Nanobody mutations against a Bacillus DUF3888 domain-containing protein

Target sequence: MSTHGKEQLFTSERIEKIKRNIQEDYYDVTLRVLGYEGPINPPYTQIRITFRIPAGDFKNKNKVISYEAKNITSEEFKKLSEFTN

Starting nanobody, numbered sequentially along the chain: QVQLVESGGGLVQAGGSLRLSCAASGSISSALMVGWYRQAPGKQRELVATILSLGIIEYADSVKGRFTISRDNAKNTVYLQMNSLKPEDTAVYYCRHLRVRLLKLYDYWGQGTQVTVSS

A model of the two together, with the target as the first chain:
Amino acid sequence: MSTHGKEQLFTSERIEKIKRNIQEDYYDVTLRVLGYEGPINPPYTQIRITFRIPAGDFKNKNKVISYEAKNITSEEFKKLSEFTN
Amino acid sequence: QVQLVESGGGLVQAGGSLRLSCAASGSISSALMVGWYRQAPGKQRELVATILSLGIIEYADSVKGRFTISRDNAKNTVYLQMNSLKPEDTAVYYCRHLRVRLLKLYDYWGQGTQVTVSS
């Protein structure tokens, strides 16, 4: 097994969902990102991360409220990379 | 690093109009969110209008039908057209620009511009 491409890299950011909570004054924003190593080498991953973004409270910082990752095939990676934006 | 500069605030009579501009030092086409907030004396800062990526536009109920948010990506500028102004619209108006890079959020705010609506 080659040791090349150990560096974790990300591409193809896509905003999948934005949900507004008016009562608590925040947005939940779900991004889908693809992960790979080195010069676009496996393992390939699909990552979904949800940020909670305060709408009007400057003292609160943005935070991650969920993180999900799964391995995907090279075929899935190629397909998902082609549909970003 | 993105810098935001608001302009277009001032004093206006009730029923009048103002147009606020927010010029960004970098591209806004990749922003997750651009928008306007306001803070009246003694109150918390509140959402006025936002443009989110995916084309979602939100307005506070108090400004619907009177205010219009828009953006010009070529000029890296976000606008707030404020019509039928009321004394209750008196506040400092702030521009907000939110970006995502490498799984991090970068939250930028302008310095604010005063809007005063006299009766």

All structures and binding changes here are computed predictions, not measurements.

Trial 1 makes L103W in CDR3 and is predicted to weaken binding. Leu103 rests against target Phe10 and Val33, whereas the tryptophan variant cannot be placed reliably. Both side chains are hydrophobic, so the larger, rigid indole may simply fit poorly.

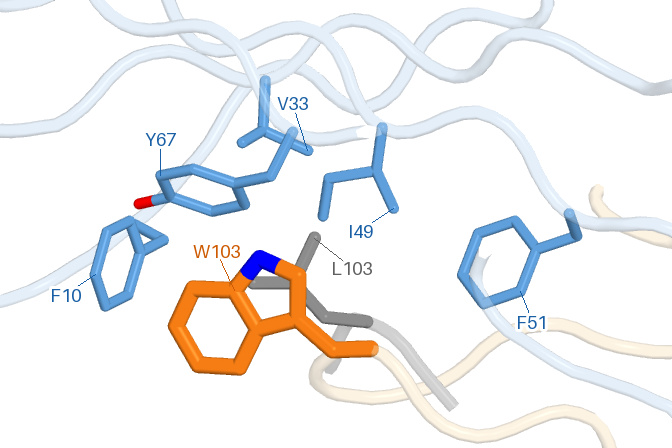
L103W near target Phe10, Val33 and Phe51, with the old side chain gray, the new one orange and target residues blue. Here and below, any dashes link polar atoms that lie close in one sampled model; the description keeps to bonds found in a majority of the models.

Trial 2 pairs L54F and E58H in CDR2, and ranks worse. Leu54 contacts target Ile15, while Glu58 forms a salt bridge with target Arg20 and a hydrogen bond to target Tyr27. The new binding mode is uncertain. Histidine cannot supply glutamate's negative charge, a plausible cost, though the mutations are not separated.

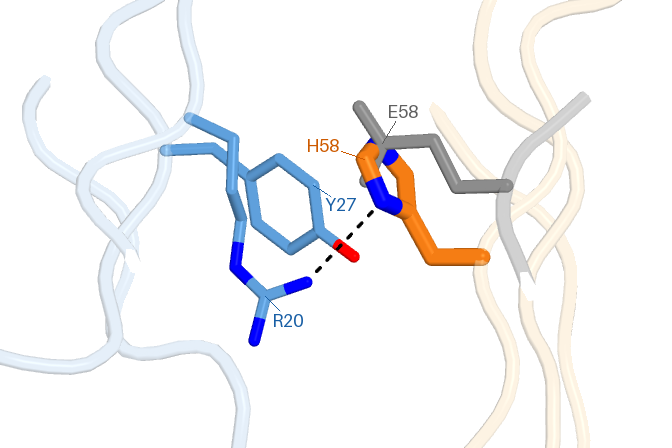
E58H beside target Arg20 and Tyr27.

Trial 3 combines M33L and V34L in CDR1 with V100H in CDR3, and predicted affinity increases. Leu33 sits against target Tyr27, which methionine only grazed, and position 34 makes no lasting contact either way. His100 keeps valine's contact with target Leu31, reaches target Ile15 and hydrogen-bonds to target Glu13, suggesting that its polar ring suits this border between greasy and charged surface. The binder's Leu102 backbone also bonds to Glu13, while its Arg96 loses a bond to the backbone of target Pro54. All three mutations carry forward and share the credit.

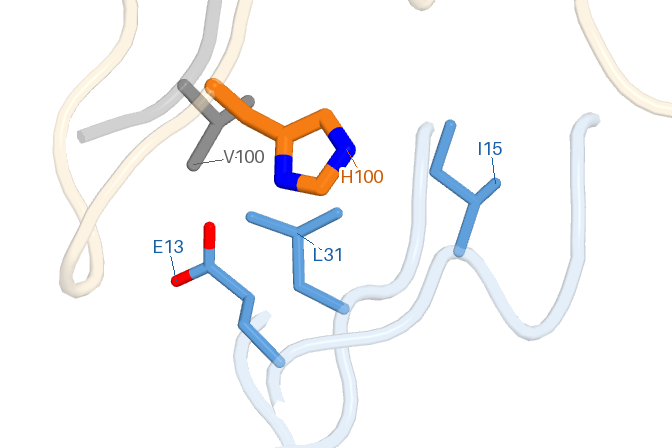
V100H among target Glu13, Ile15 and Leu31.

With R101K in CDR3, trial 4 ranks about level with the best design so far. Arg101 only brushes target Glu13, and Lys101 bonds to it through the backbone. That gain may be offset by binder Leu33 and Glu58 losing their packing against target Tyr27 and Arg20, respectively. Arginine stays.

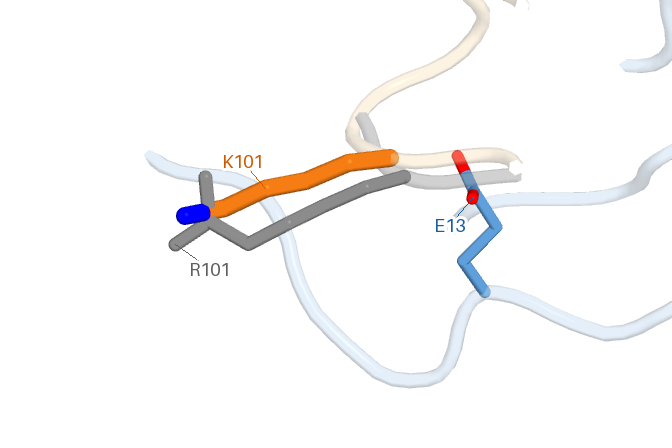
R101K next to target Glu13.

Trial 5 introduces L54N in CDR2 and L98R in CDR3, and predicted affinity decreases sharply. Leu54 lies loosely along target residues Ile15 to Ile18, and Leu98 leans on target Ile53. No reliable complex emerges. Both replacements are polar, and putting arginine's charge against an isoleucine could be especially costly.

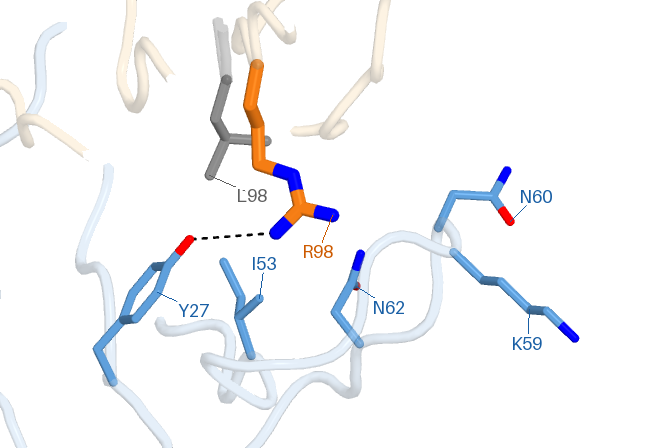
L98R with target Tyr27, Ile53 and Asn62.

In trial 6, L32W and L33Y in CDR1, with L52K in CDR2, are predicted to weaken binding greatly. The three leucines together cover target Ile15, Ile18, Tyr27 and Val29. The variant's placement is uncertain, but larger rings and a new charge could each disrupt this hydrophobic patch.

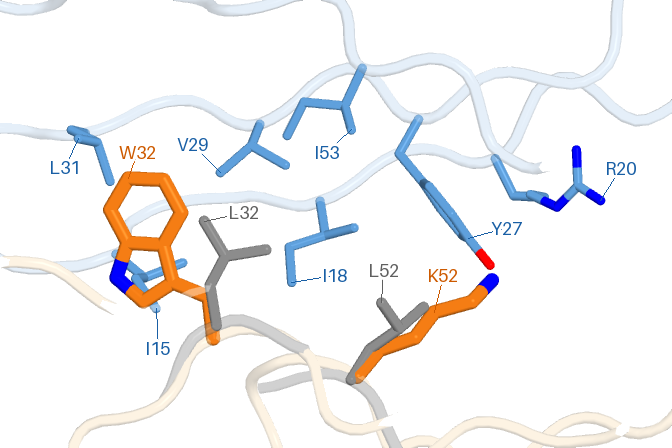
L32W and L52K, laid onto the earlier design's pose, near target Ile15, Ile18, Tyr27 and Val29.

Trial 7, L32I in CDR1 with L105H in CDR3, ranks worse. Leu32 meets target Ile15 and Val29, and Leu105 meets target Phe51, Ile53 and Asn62. With no dependable pose, the cause is open: isoleucine branches closer to the backbone, and histidine brings polarity to a mostly nonpolar site.

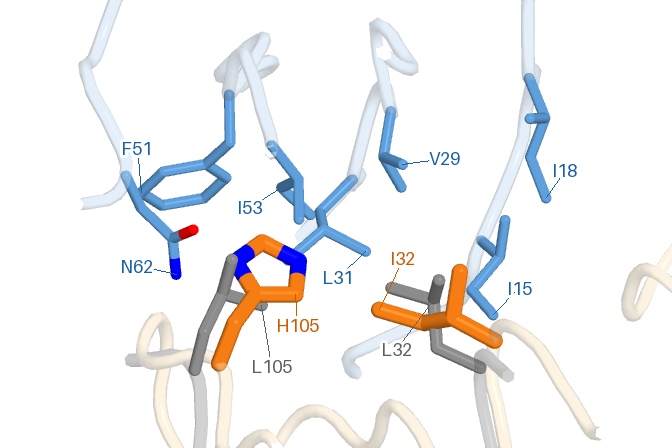
L105H and L32I with target Ile15, Val29, Phe51 and Ile53.

Trial 8 makes L33S in CDR1 plus T50D and L52P in CDR2, and ranks far worse. Both leucines touch target Tyr27, Leu52 also reaches target Ile18, and Thr50 sits at the tyrosine's edge. The new interface is unresolved. Serine removes hydrophobic surface, aspartate adds charge and proline constrains the backbone, so any of them could unsettle this region.

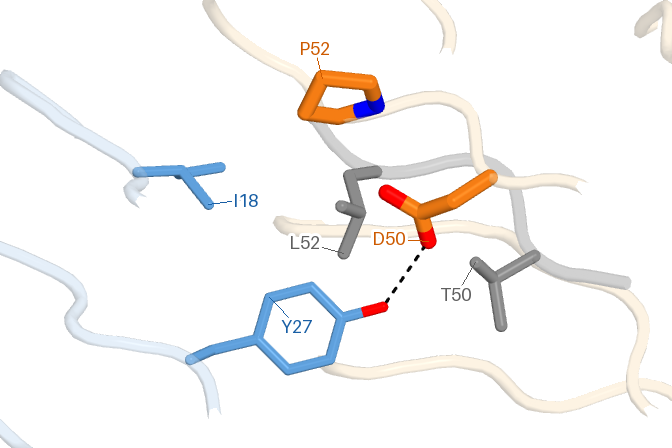
L52P and T50D near target Ile18 and Tyr27.

Predicted affinity decreases steeply in trial 9, which combines L33Q, L54V and L102P across the three CDRs. Beforehand, Leu33 contacts target Tyr27, Leu54 skims the target's Ile15 region, and Leu102 touches target Phe10 while its backbone bonds to target Glu13. The variant finds no convincing pose. Proline lacks an amide hydrogen and might break that bond, although the other two mutations may also contribute.

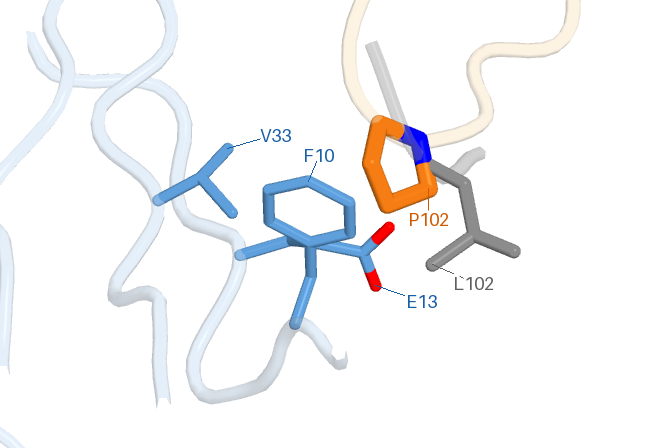
L102P near target Phe10, Glu13 and Val33.

Trial 10 makes L102G in CDR3 and is predicted to strengthen binding. Glycine gives up leucine's contact with target Phe10 but keeps the backbone bond to target Glu13, and binder His100 loses its own bond to Glu13. These losses do not explain the gain; perhaps glycine lets the loop turn with less strain. Gly102 joins the best design so far.

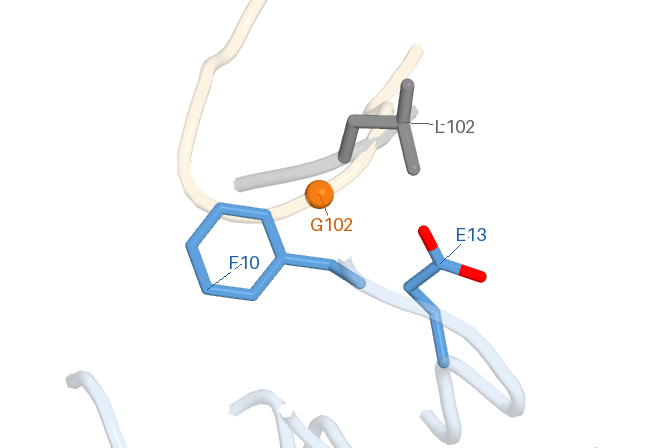
L102G beside target Phe10 and Glu13.

Trial 11, S53K in CDR2 with L98I in CDR3, ranks better. Lys53 retains serine's contact with target Ile15 and extends to target Asn85, hydrogen-bonding to its backbone. Ile98 meets target Ile53 as leucine did. Binder Leu103 and Leu105 lose contact with target Ile49 and Asn62, respectively. Lysine's reach is a plausible source of the gain, but it is not tested alone. Both mutations are kept.

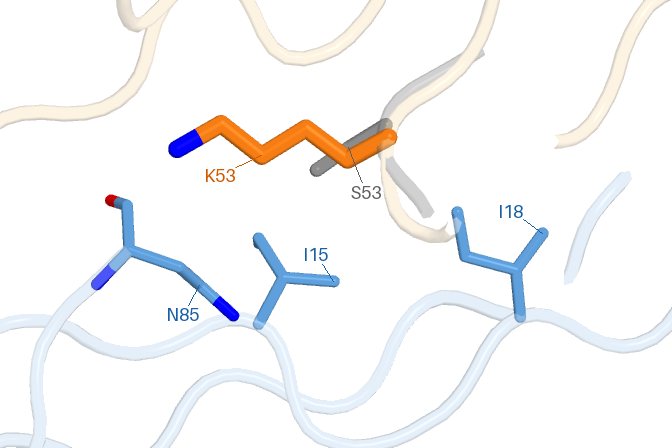
S53K with target Ile15, Ile18 and Asn85.

Trial 12 pairs L54F in CDR2 with H100I in CDR3, leaving predicted affinity essentially unchanged. Phe54 keeps target Ile15 and Ile18 and trades target Lys17 for Asn85. Ile100 keeps target Ile15 and Leu31 but lets go of Glu13. Binder Leu105 regains target Asn62, while binder Ile56 loses target Ile18. Neither mutation is adopted. The tolerance of Phe54 here points toward E58H as the liability in trial 2, although the background differs.

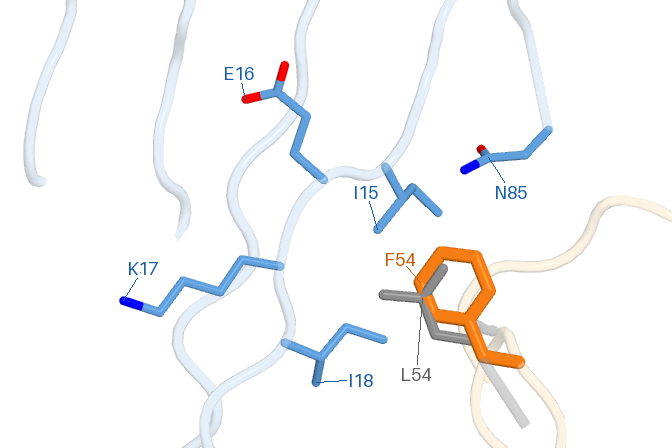
L54F near target Ile15, Lys17, Ile18 and Asn85.

For trial 13, I56A in CDR2 and H100N in CDR3, predicted affinity decreases. Alanine no longer reaches target Ile18, and asparagine keeps target Leu31 while losing Glu13 and Ile15. Binder Leu32 and Leu54 also shed contacts. Gains elsewhere, including a bond from binder Thr50 to target Tyr27, apparently cannot make up for the thinner hydrophobic cover.

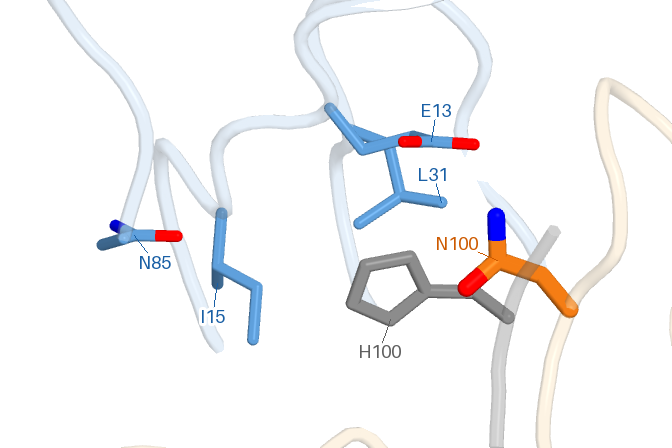
H100N near target Glu13, Ile15 and Leu31.

Trial 14 makes L105F in CDR3 and ranks worse. The ring keeps leucine's contacts with target Phe51 and Ile53 and adds Val29. Binder Leu32 gains target Ile18, and binder Arg96 bonds to the backbone of target Ala55 and Gly56, but binder Ile98 leaves target Ile53. The added contacts do not account for the decline; the larger ring may crowd its neighbor away.

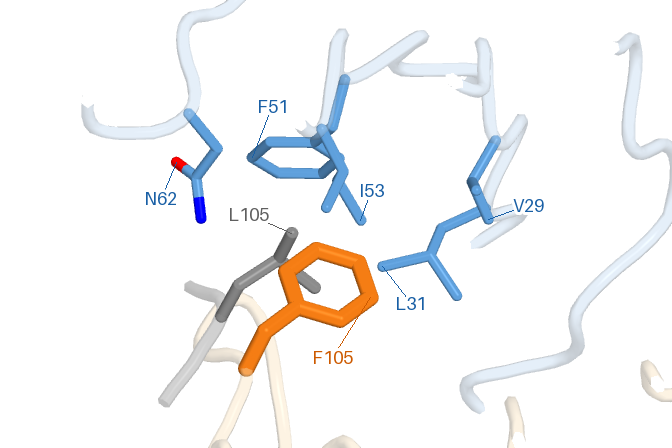
L105F among target Val29, Phe51 and Ile53.

In trial 15, K53H and E58W in CDR2 are predicted to weaken binding substantially. Lys53 bonds to the backbone of target Asn85, and Glu58 engages target Arg20 and Tyr27. The new arrangement is uncertain, but histidine is shorter than lysine and tryptophan cannot form the salt bridge. As in trial 2, removing Glu58 accompanies a decline without being isolated.

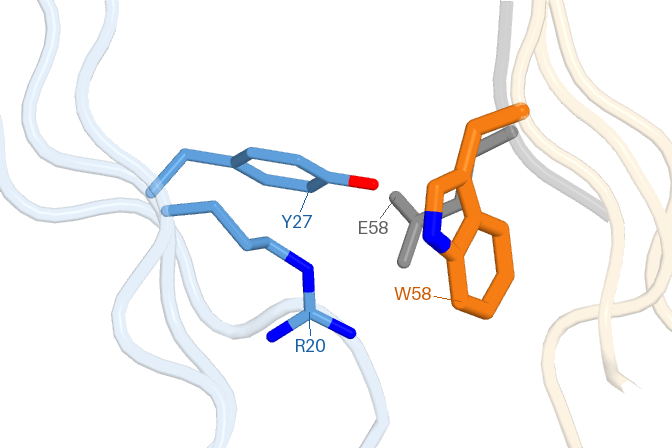
E58W, laid onto the earlier design's pose, beside target Arg20 and Tyr27.

Trial 16 makes D107E in CDR3, and predicted affinity increases. Aspartate scarcely reaches target Asn62, whereas glutamate hydrogen-bonds to it, probably because an extra methylene carries the same charge farther. Binder Thr50 also gains a bond to target Tyr27, and binder Arg96 settles against target Phe58. The mutation is kept.

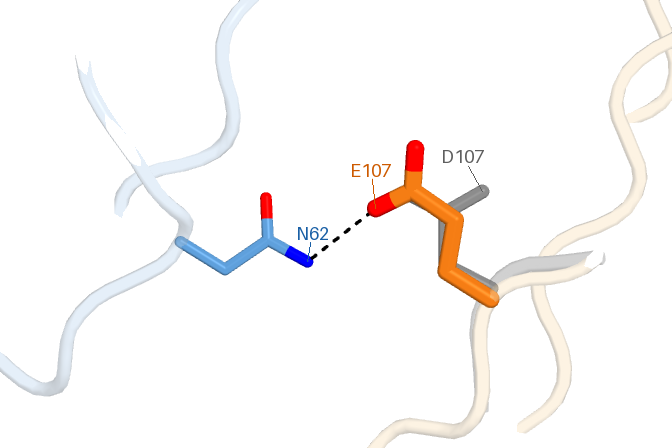
D107E beside target Asn62.

The best design overall carries M33L, V34L, S53K, L98I, V100H, L102G and D107E. It ranks far better than the starting nanobody, and its interface is predicted with confidence.

Final sequence: QVQLVESGGGLVQAGGSLRLSCAASGSISSALLLGWYRQAPGKQRELVATILKLGIIEYADSVKGRFTISRDNAKNTVYLQMNSLKPEDTAVYYCRHIRHRGLKLYEYWGQGTQVTVSS

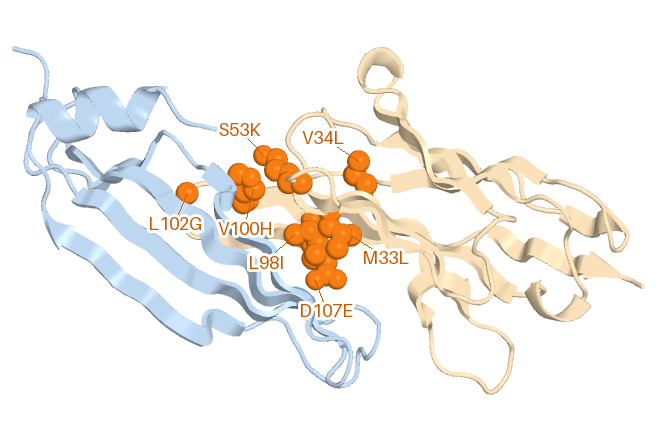
The final complex, with the target pale blue, the binder pale orange and side chains that differ from the start as orange spheres.

The predictions favor a binder that covers this target's hydrophobic strands with medium-sized aliphatic side chains. Binder Leu32, Leu33, Leu52, Leu54 and Ile56 cover target Ile15, Ile18, Tyr27 and Val29, while binder Ile98, Leu103 and Leu105 cover target Phe10, Val33, Phe51 and Ile53. Position 100 appears to need enough bulk to span target Ile15 and Leu31, as histidine and isoleucine do. Framework Tyr37, Arg45 and Trp109 gather around target Phe58.

Around that core, the predictions favor polar groups that reach a partner: binder Glu58 to target Arg20 and Tyr27, binder Thr50 to target Tyr27, binder Lys53 to target Asn85 and binder Glu107 to target Asn62. Glycine suits position 102, where the backbone bonds to target Glu13. They disfavor tryptophan at 103 and phenylalanine at 105, even when the extra bulk adds contacts. On the less direct evidence of combined mutations, they also argue against polar replacements in the hydrophobic core, proline at 52 or 102, and losing the negative charge at 58.